Tuning an antibody Fv against translation initiation factor 1A

Our target is the S1-like domain of translation initiation factor 1A from Aeropyrum pernix.

Its sequence is: GEMPLPSEDEGTMLCIVQRVVGAGFLEVLCTDGEVYMARIPGKMRRRVWMREGDVVLFLPWGTADKKGEVVYRYL

The starting Fv, with heavy (HC) and light (LC) chains each numbered sequentially, is: VH: QVQLVQSGAEVKKPGSSVKVSCKASGYTYSSLDISWVRQAPGQGLEYLGYILSGIDKINYNDKFKGRVTITADKSTSTAYMELSSLRSEDTAVYYCARLVYSGGTWQISVWGQGTMVTVSS VL: DVVMTQSPLSLPVTLGQPASISCRSSQSLLDSNGNNLLYWFQQRPGQSPRRLIYKGSKRSSGVPDRFSGSGSGTDFTLKISRVEAEDVGVYYCMQSLQLPWTFGQGTKLEIK

In silico complex, binder last:
Amino acid sequence: GEMPLPSEDEGTMLCIVQRVVGAGFLEVLCTDGEVYMARIPGKMRRRVWMREGDVVLFLPWGTADKKGEVVYRYL
Amino acid sequence: QVQLVQSGAEVKKPGSSVKVSCKASGYTYSSLDISWVRQAPGQGLEYLGYILSGIDKINYNDKFKGRVTITADKSTSTAYMELSSLRSEDTAVYYCARLVYSGGTWQISVWGQGTMVTVSS
Amino acid sequence: DVVMTQSPLSLPVTLGQPASISCRSSQSLLDSNGNNLLYWFQQRPGQSPRRLIYKGSKRSSGVPDRFSGSGSGTDFTLKISRVEAEDVGVYYCMQSLQLPWTFGQGTKLEIK
Repeated sequence: GEMPLPSEDEGTMLCIVQRVVGAGFLEVLCTDGEVYMARIPGKMRRRVWMREGDVVLFLPWGTADKKGEVVYRYL
Repeated sequence: QVQLVQSGAEVKKPGSSVKVSCKASGYTYSSLDISWVRQAPGQGLEYLGYILSGIDKINYNDKFKGRVTITADKSTSTAYMELSSLRSEDTAVYYCARLVYSGGTWQISVWGQGTMVTVSS
Repeated sequence: DVVMTQSPLSLPVTLGQPASISCRSSQSLLDSNGNNLLYWFQQRPGQSPRRLIYKGSKRSSGVPDRFSGSGSGTDFTLKISRVEAEDVGVYYCMQSLQLPWTFGQGTKLEIK
């Protein structure tokens, strides 16, 4: 499909990877000015190399520990 | 875009149960967060409950507590709402609606097409 | 439960003219972050609801700019600056501050 864009209707926002934490997680800084812990889905983890400075589309889970998931990695 | 596709119309007898499905399709996410709302003919909208499957949290409107069961199957991206002990006043269109977390709050975003449930003898 | 009261319940409007719908809640909808947890949905005849406005004043993606939401606390207004034929339907406000989430009674917008 087409490259997804951030949308408040879908709950997604753009974030920049700050560091690779391990165990399938990234620390990301997002357009709301907040830092989140972003899980890389297993399917994406096998296909996509994530590194500091990458731009990702992020969906927060609404938890107090500020976790969520990576939806897309931009090139 | 995410789309919600619901199961087809149902005709039920009083005292029976109905289970409505809501499948997320298109560009989907690993979490499945769905609210349920109904609308009796010619009437307004009434909240039934929600499931936040990413964090295993469920809420039911106390008006329906004990009769409504909401579940999700993340592997098929499908949520379910079951209403038991049906009465004629449960005749309504049943909607699912996607929940998104944005700006610090949970919000209804997109709605399914609705499922007409008719309860009659 | 938070009671949501809409007025008017029936709103006949001439094409091209403005329309205004009021929604009052029985308690403030302002959360601790300063957000008004108030929505406006549009339901066209025979269709499912569509979100128009969230957080009291923010327009959803794809909603024309002739729709605007205003107000804070307990008093909210949906305005349509210039009514078009496609705007026919029932408009609902909803609050999400307290469970159970509750809706207004609906306002049926009709073209004269």

Every structure and binding outcome here is computed rather than measured.

We begin with HC Y29L in CDR-H1, and computed binding goes down. HC Tyr29 hydrogen-bonds to target Glu10 and rests against target Thr12, Leu59 and Val71. Leucine keeps only Leu59 of these and picks up target Glu69, while HC Tyr101 loses touch with target Pro60. The site seems to need both the ring's reach and its hydroxyl, so tyrosine stays.

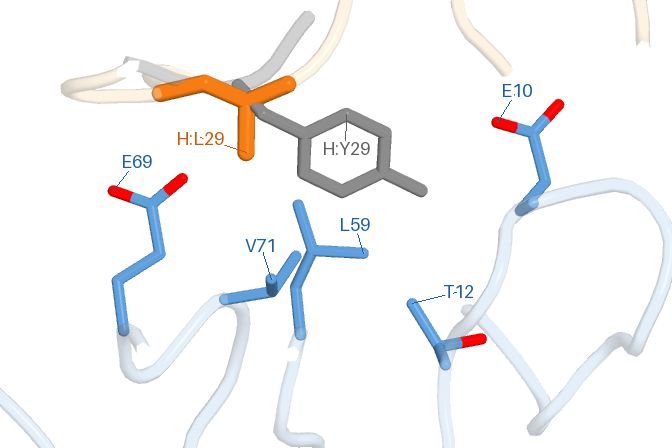
HC Y29L, with the old side chain in gray, the new in orange, and target Glu10, Thr12, Leu59, Glu69 and Val71 in blue. Only one of the repeated predictions is pictured each time, with dashes for its possible hydrogen bonds; the description keeps to bonds found in a majority of the models.

Round two, LC S60N in CDR-L2, ranks slightly better. Serine only grazes target Asp9, whereas asparagine hydrogen-bonds to it, probably because the longer side chain brings a donor within reach. This becomes the best design so far.

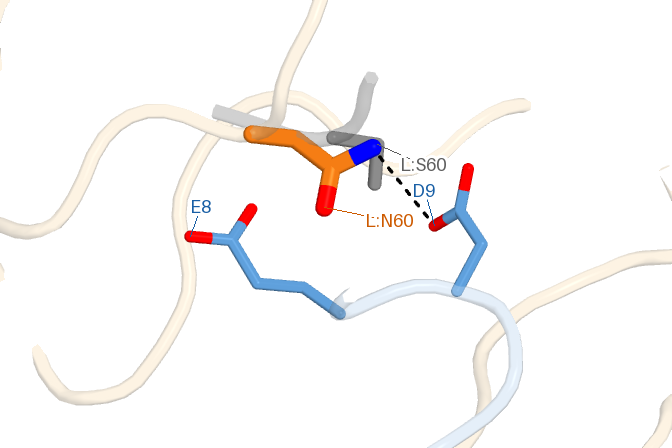
LC S60N beside target Glu8 and Asp9.

Next, HC V100K in CDR-H3 is predicted to weaken binding. Valine lies against target Glu10 and Gly11. Lysine turns to target Glu8, making a salt bridge and a hydrogen bond to its backbone. That sounds attractive, but the binder shifts: although new contacts appear, HC Tyr29 loses its bond to target Glu10 and its contact with target Leu59, and the HC Ser30 backbone lets go of target Glu69. The charge pair apparently cannot pay for the disruption, and we keep valine.

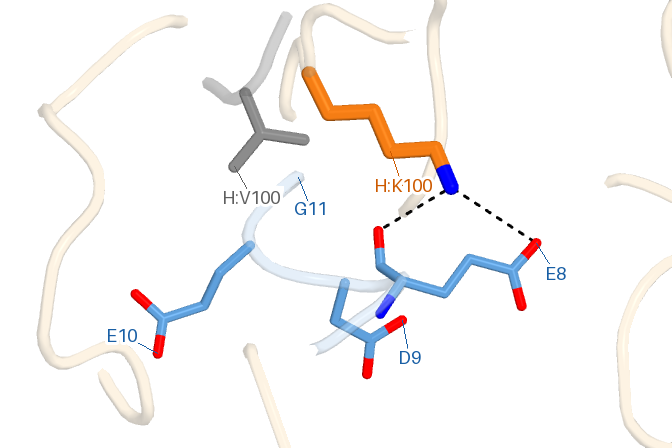
HC V100K with target Glu8, Asp9, Glu10 and Gly11.

With HC T28I in CDR-H1, predicted affinity is higher. Threonine merely brushes target Glu69, and isoleucine has no stable partner on the target at this stage, so the contacts do not explain the gain. We carry it forward alongside LC S60N.

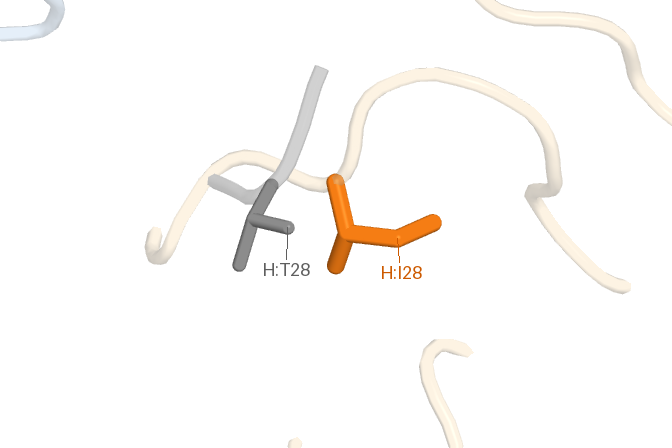
HC T28I, with no target residue close enough to draw.

Round five tries HC Q107I in CDR-H3, and computed binding hardly moves. Neither side chain holds on to the target. Changes elsewhere may cancel out: LC Arg51 gains a salt bridge to target Glu8, for instance, while HC Ile55 leaves target Thr63. Glutamine stays.

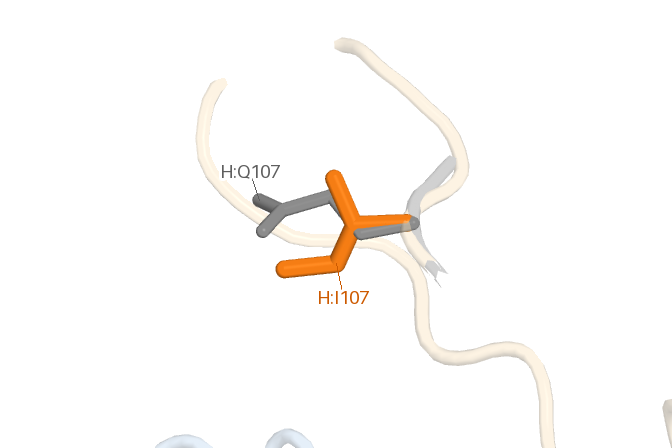
HC Q107I, with no target residue in drawing range.

HC Y101M, also in CDR-H3, ranks worse than the best design so far. Both side chains sit against target Pro60 and Gly62, so the partners alone offer no explanation. Perhaps a flat, rigid ring covers proline and glycine better than a flexible chain does. We retain tyrosine.

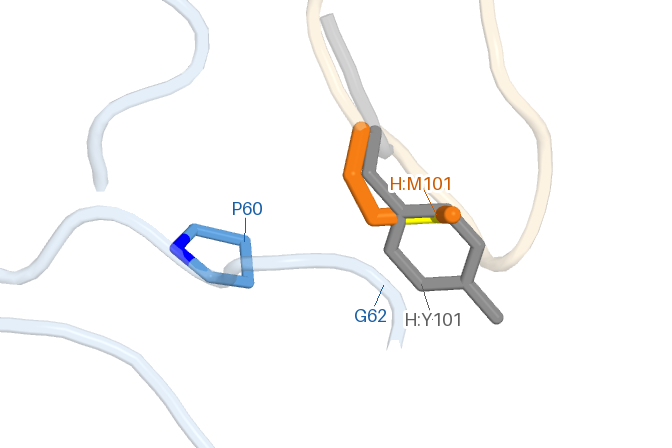
HC Y101M next to target Pro60 and Gly62.

Further along that loop comes HC S109N, and predicted affinity is lower. Asparagine preserves serine's hydrogen bond to the backbone of target Asp9 but no longer nestles against that residue, and HC Arg98 loses its bond to the backbone of target Glu10. The amide may fit poorly here, even though LC Lys55 and LC Lys58 gain salt bridges to target Glu8. The mutation is dropped.

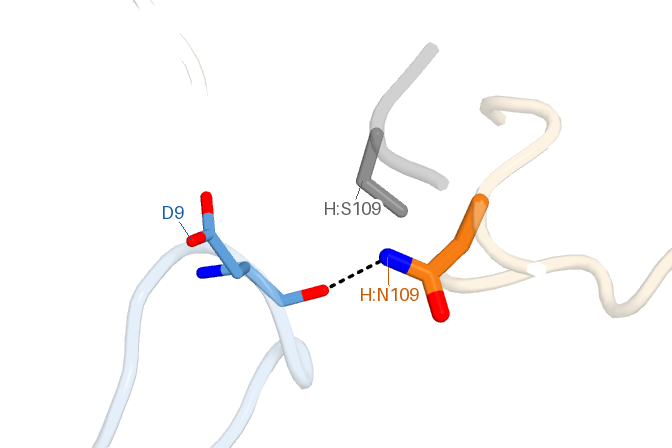
HC S109N beside target Asp9.

Round eight makes HC V100D in CDR-H3, and computed binding goes down sharply. The binder cannot be placed reliably on the target, so we have no new contacts to read. A likely cause is repulsion, since valine's spot by target Glu10 and Gly11 adjoins the acidic Glu8 and Asp9. With both charges faring worse, the neutral valine remains.

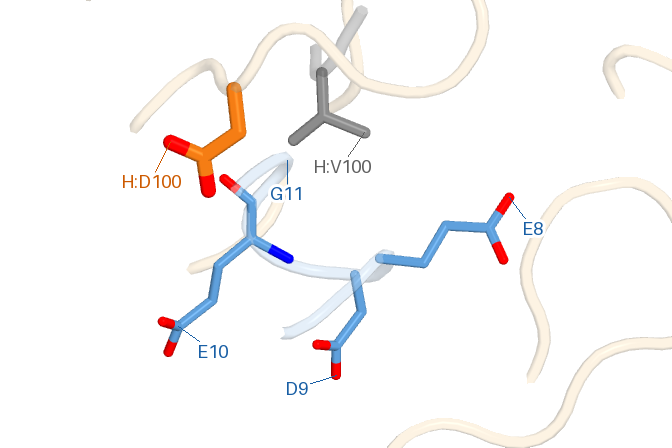
HC V100D with target Glu8, Asp9, Glu10 and Gly11.

Back in CDR-H1, HC S30G is predicted to weaken binding. Serine hydrogen-bonds to target Arg39 and Glu69, and its backbone also bonds to that glutamate. Glycine leaves only a glancing touch on target Leu59. The binder shifts, and HC Tyr29 and HC Ser31 lose hydrogen bonds too. This suggests that serine anchors the loop, and we keep it.

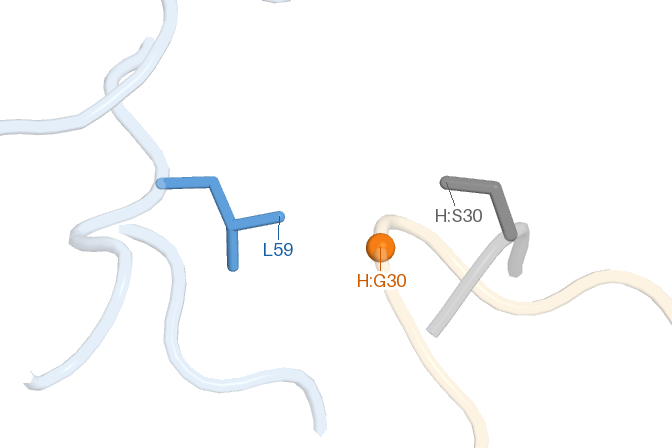
HC S30G near target Leu59, with the old binder laid onto the new pose.

Now take HC I55Y in CDR-H2, which ranks about the same. Isoleucine and tyrosine both lean on target Thr63, so the larger ring seems tolerated without adding anything. The best design so far stands.

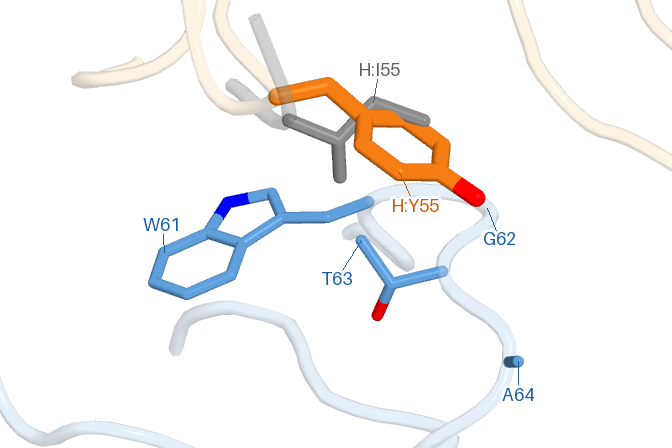
HC I55Y with target Trp61, Gly62, Thr63 and Ala64.

In round eleven, HC S109Y in CDR-H3 leaves predicted affinity essentially unchanged. Tyrosine gives up the hydrogen bond to the target backbone but lies across both target Asp9 and Glu10. As with asparagine, HC Arg98 loses its bond to target Glu10. The ring's broader contact may offset the losses in a way the amide could not. Serine stays.

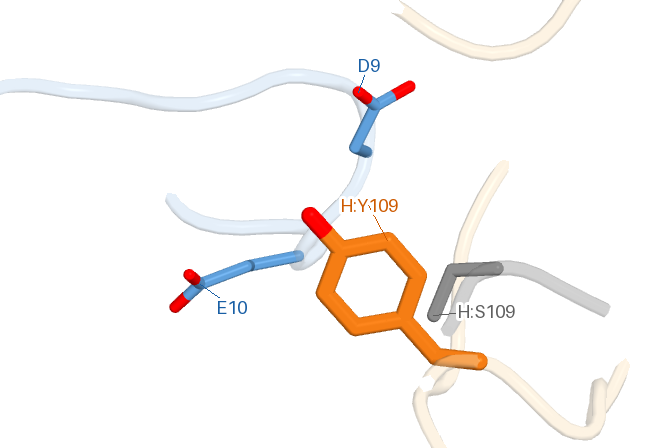
HC S109Y beside target Asp9 and Glu10.

With HC Y27W in CDR-H1, computed binding holds level. In the starting design, HC Tyr27 touches target Pro4 and Val71, but by now it has no lasting contact, and tryptophan finds none either. That may be why the swap matters so little, and it is not kept.

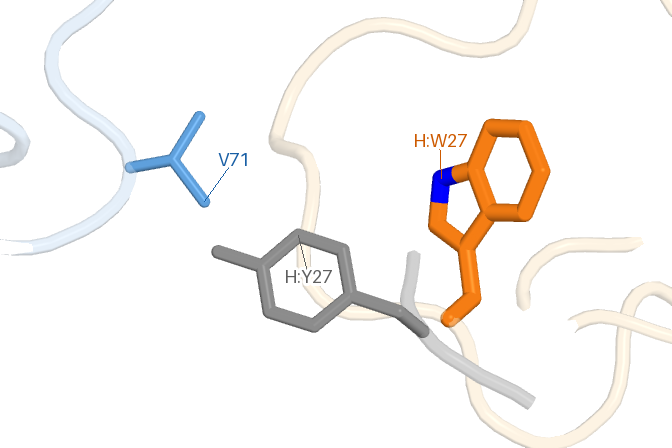
HC Y27W near target Val71.

Then comes HC S53T in CDR-H2, and predicted affinity is much higher. Neither residue makes a steady contact with the target. Elsewhere, HC Ser31 gains a hydrogen bond to target Trp61 and LC Arg51 settles against target Asp9, while LC Tyr54 loses its packing with target Glu8. The extra methyl group might brace the neighbouring loops, though the contacts do not clearly account for so large a gain. The mutation joins the best design so far.

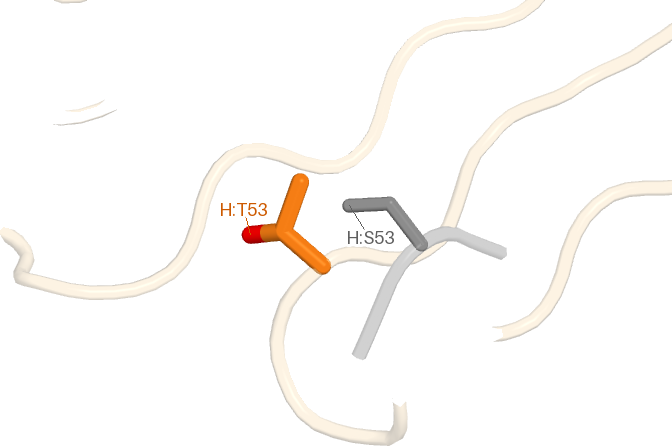
HC S53T, with no target residue near enough to show.

On that background, HC S102R in CDR-H3 ranks worse. Serine hydrogen-bonds to the backbone of target Glu8. Arginine instead stretches along target Glu8 and Gly11 to bond with the backbone of target Thr12. Despite other gains, HC Ser30 loses its bond to target Arg39, HC Ile55 leaves target Trp61, and HC Trp106 leaves target Gly62. The long side chain probably unsettles the wider fit, so serine remains.

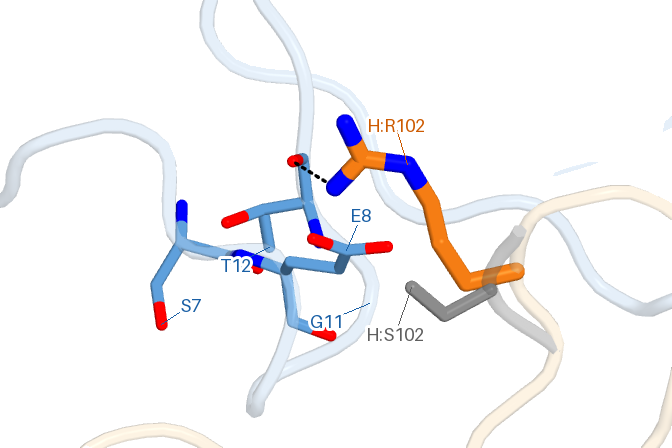
HC S102R with target Ser7, Glu8, Gly11 and Thr12.

The best design overall therefore carries LC S60N, HC T28I and HC S53T. It ranks far better than the start, and its interface is confidently predicted.

Its sequence is: VH: QVQLVQSGAEVKKPGSSVKVSCKASGYIYSSLDISWVRQAPGQGLEYLGYILTGIDKINYNDKFKGRVTITADKSTSTAYMELSSLRSEDTAVYYCARLVYSGGTWQISVWGQGTMVTVSS VL: DVVMTQSPLSLPVTLGQPASISCRSSQSLLDSNGNNLLYWFQQRPGQSPRRLIYKGSKRNSGVPDRFSGSGSGTDFTLKISRVEAEDVGVYYCMQSLQLPWTFGQGTKLEIK

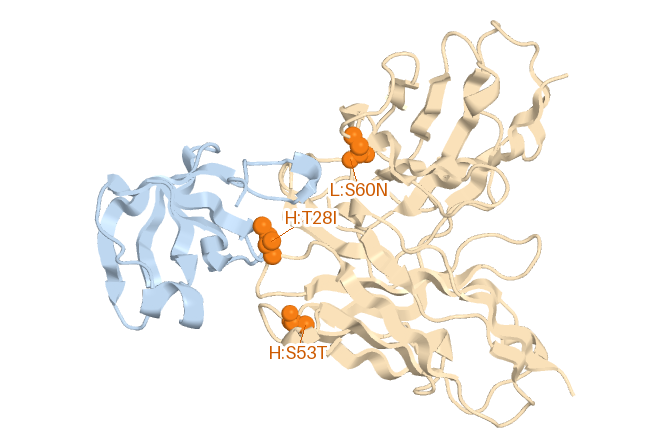
The whole final complex, with the target in pale blue, the binder in pale orange and the side chains that differ from the start as orange spheres.

So what does this target want from a binder? In CDR-H1, the predictions favor a ring with a hydroxyl, HC Tyr29, spanning target Glu10, Thr12, Leu59 and Val71. Beside it they favor small hydrogen-bonding residues, HC Ser30 and Ser31, which together hold target Arg39, Trp61 and Glu69. In CDR-H3, the aromatic HC Tyr101 and Trp106 cover target Pro60 to Gly62. The target's acidic run from Glu8 to Glu10 is met by HC Arg98, LC Arg51 and LC Tyr54, with compact, neutral side chains preferred at HC Val100 and Ser102.

The predictions also favor the branched HC Thr53, which seems to act indirectly, and HC Ile28, which rests on target Pro4 and Val71 in the final model, with a slight benefit from LC Asn60. They argue against removing the rings of HC Tyr29 or Tyr101, trimming HC Ser30 to glycine, or swapping HC Ser109 for asparagine. Long positive side chains in place of HC Val100 or Ser102 are disfavored despite the acidic surface, and an aspartate in place of HC Val100 is disfavored most of all.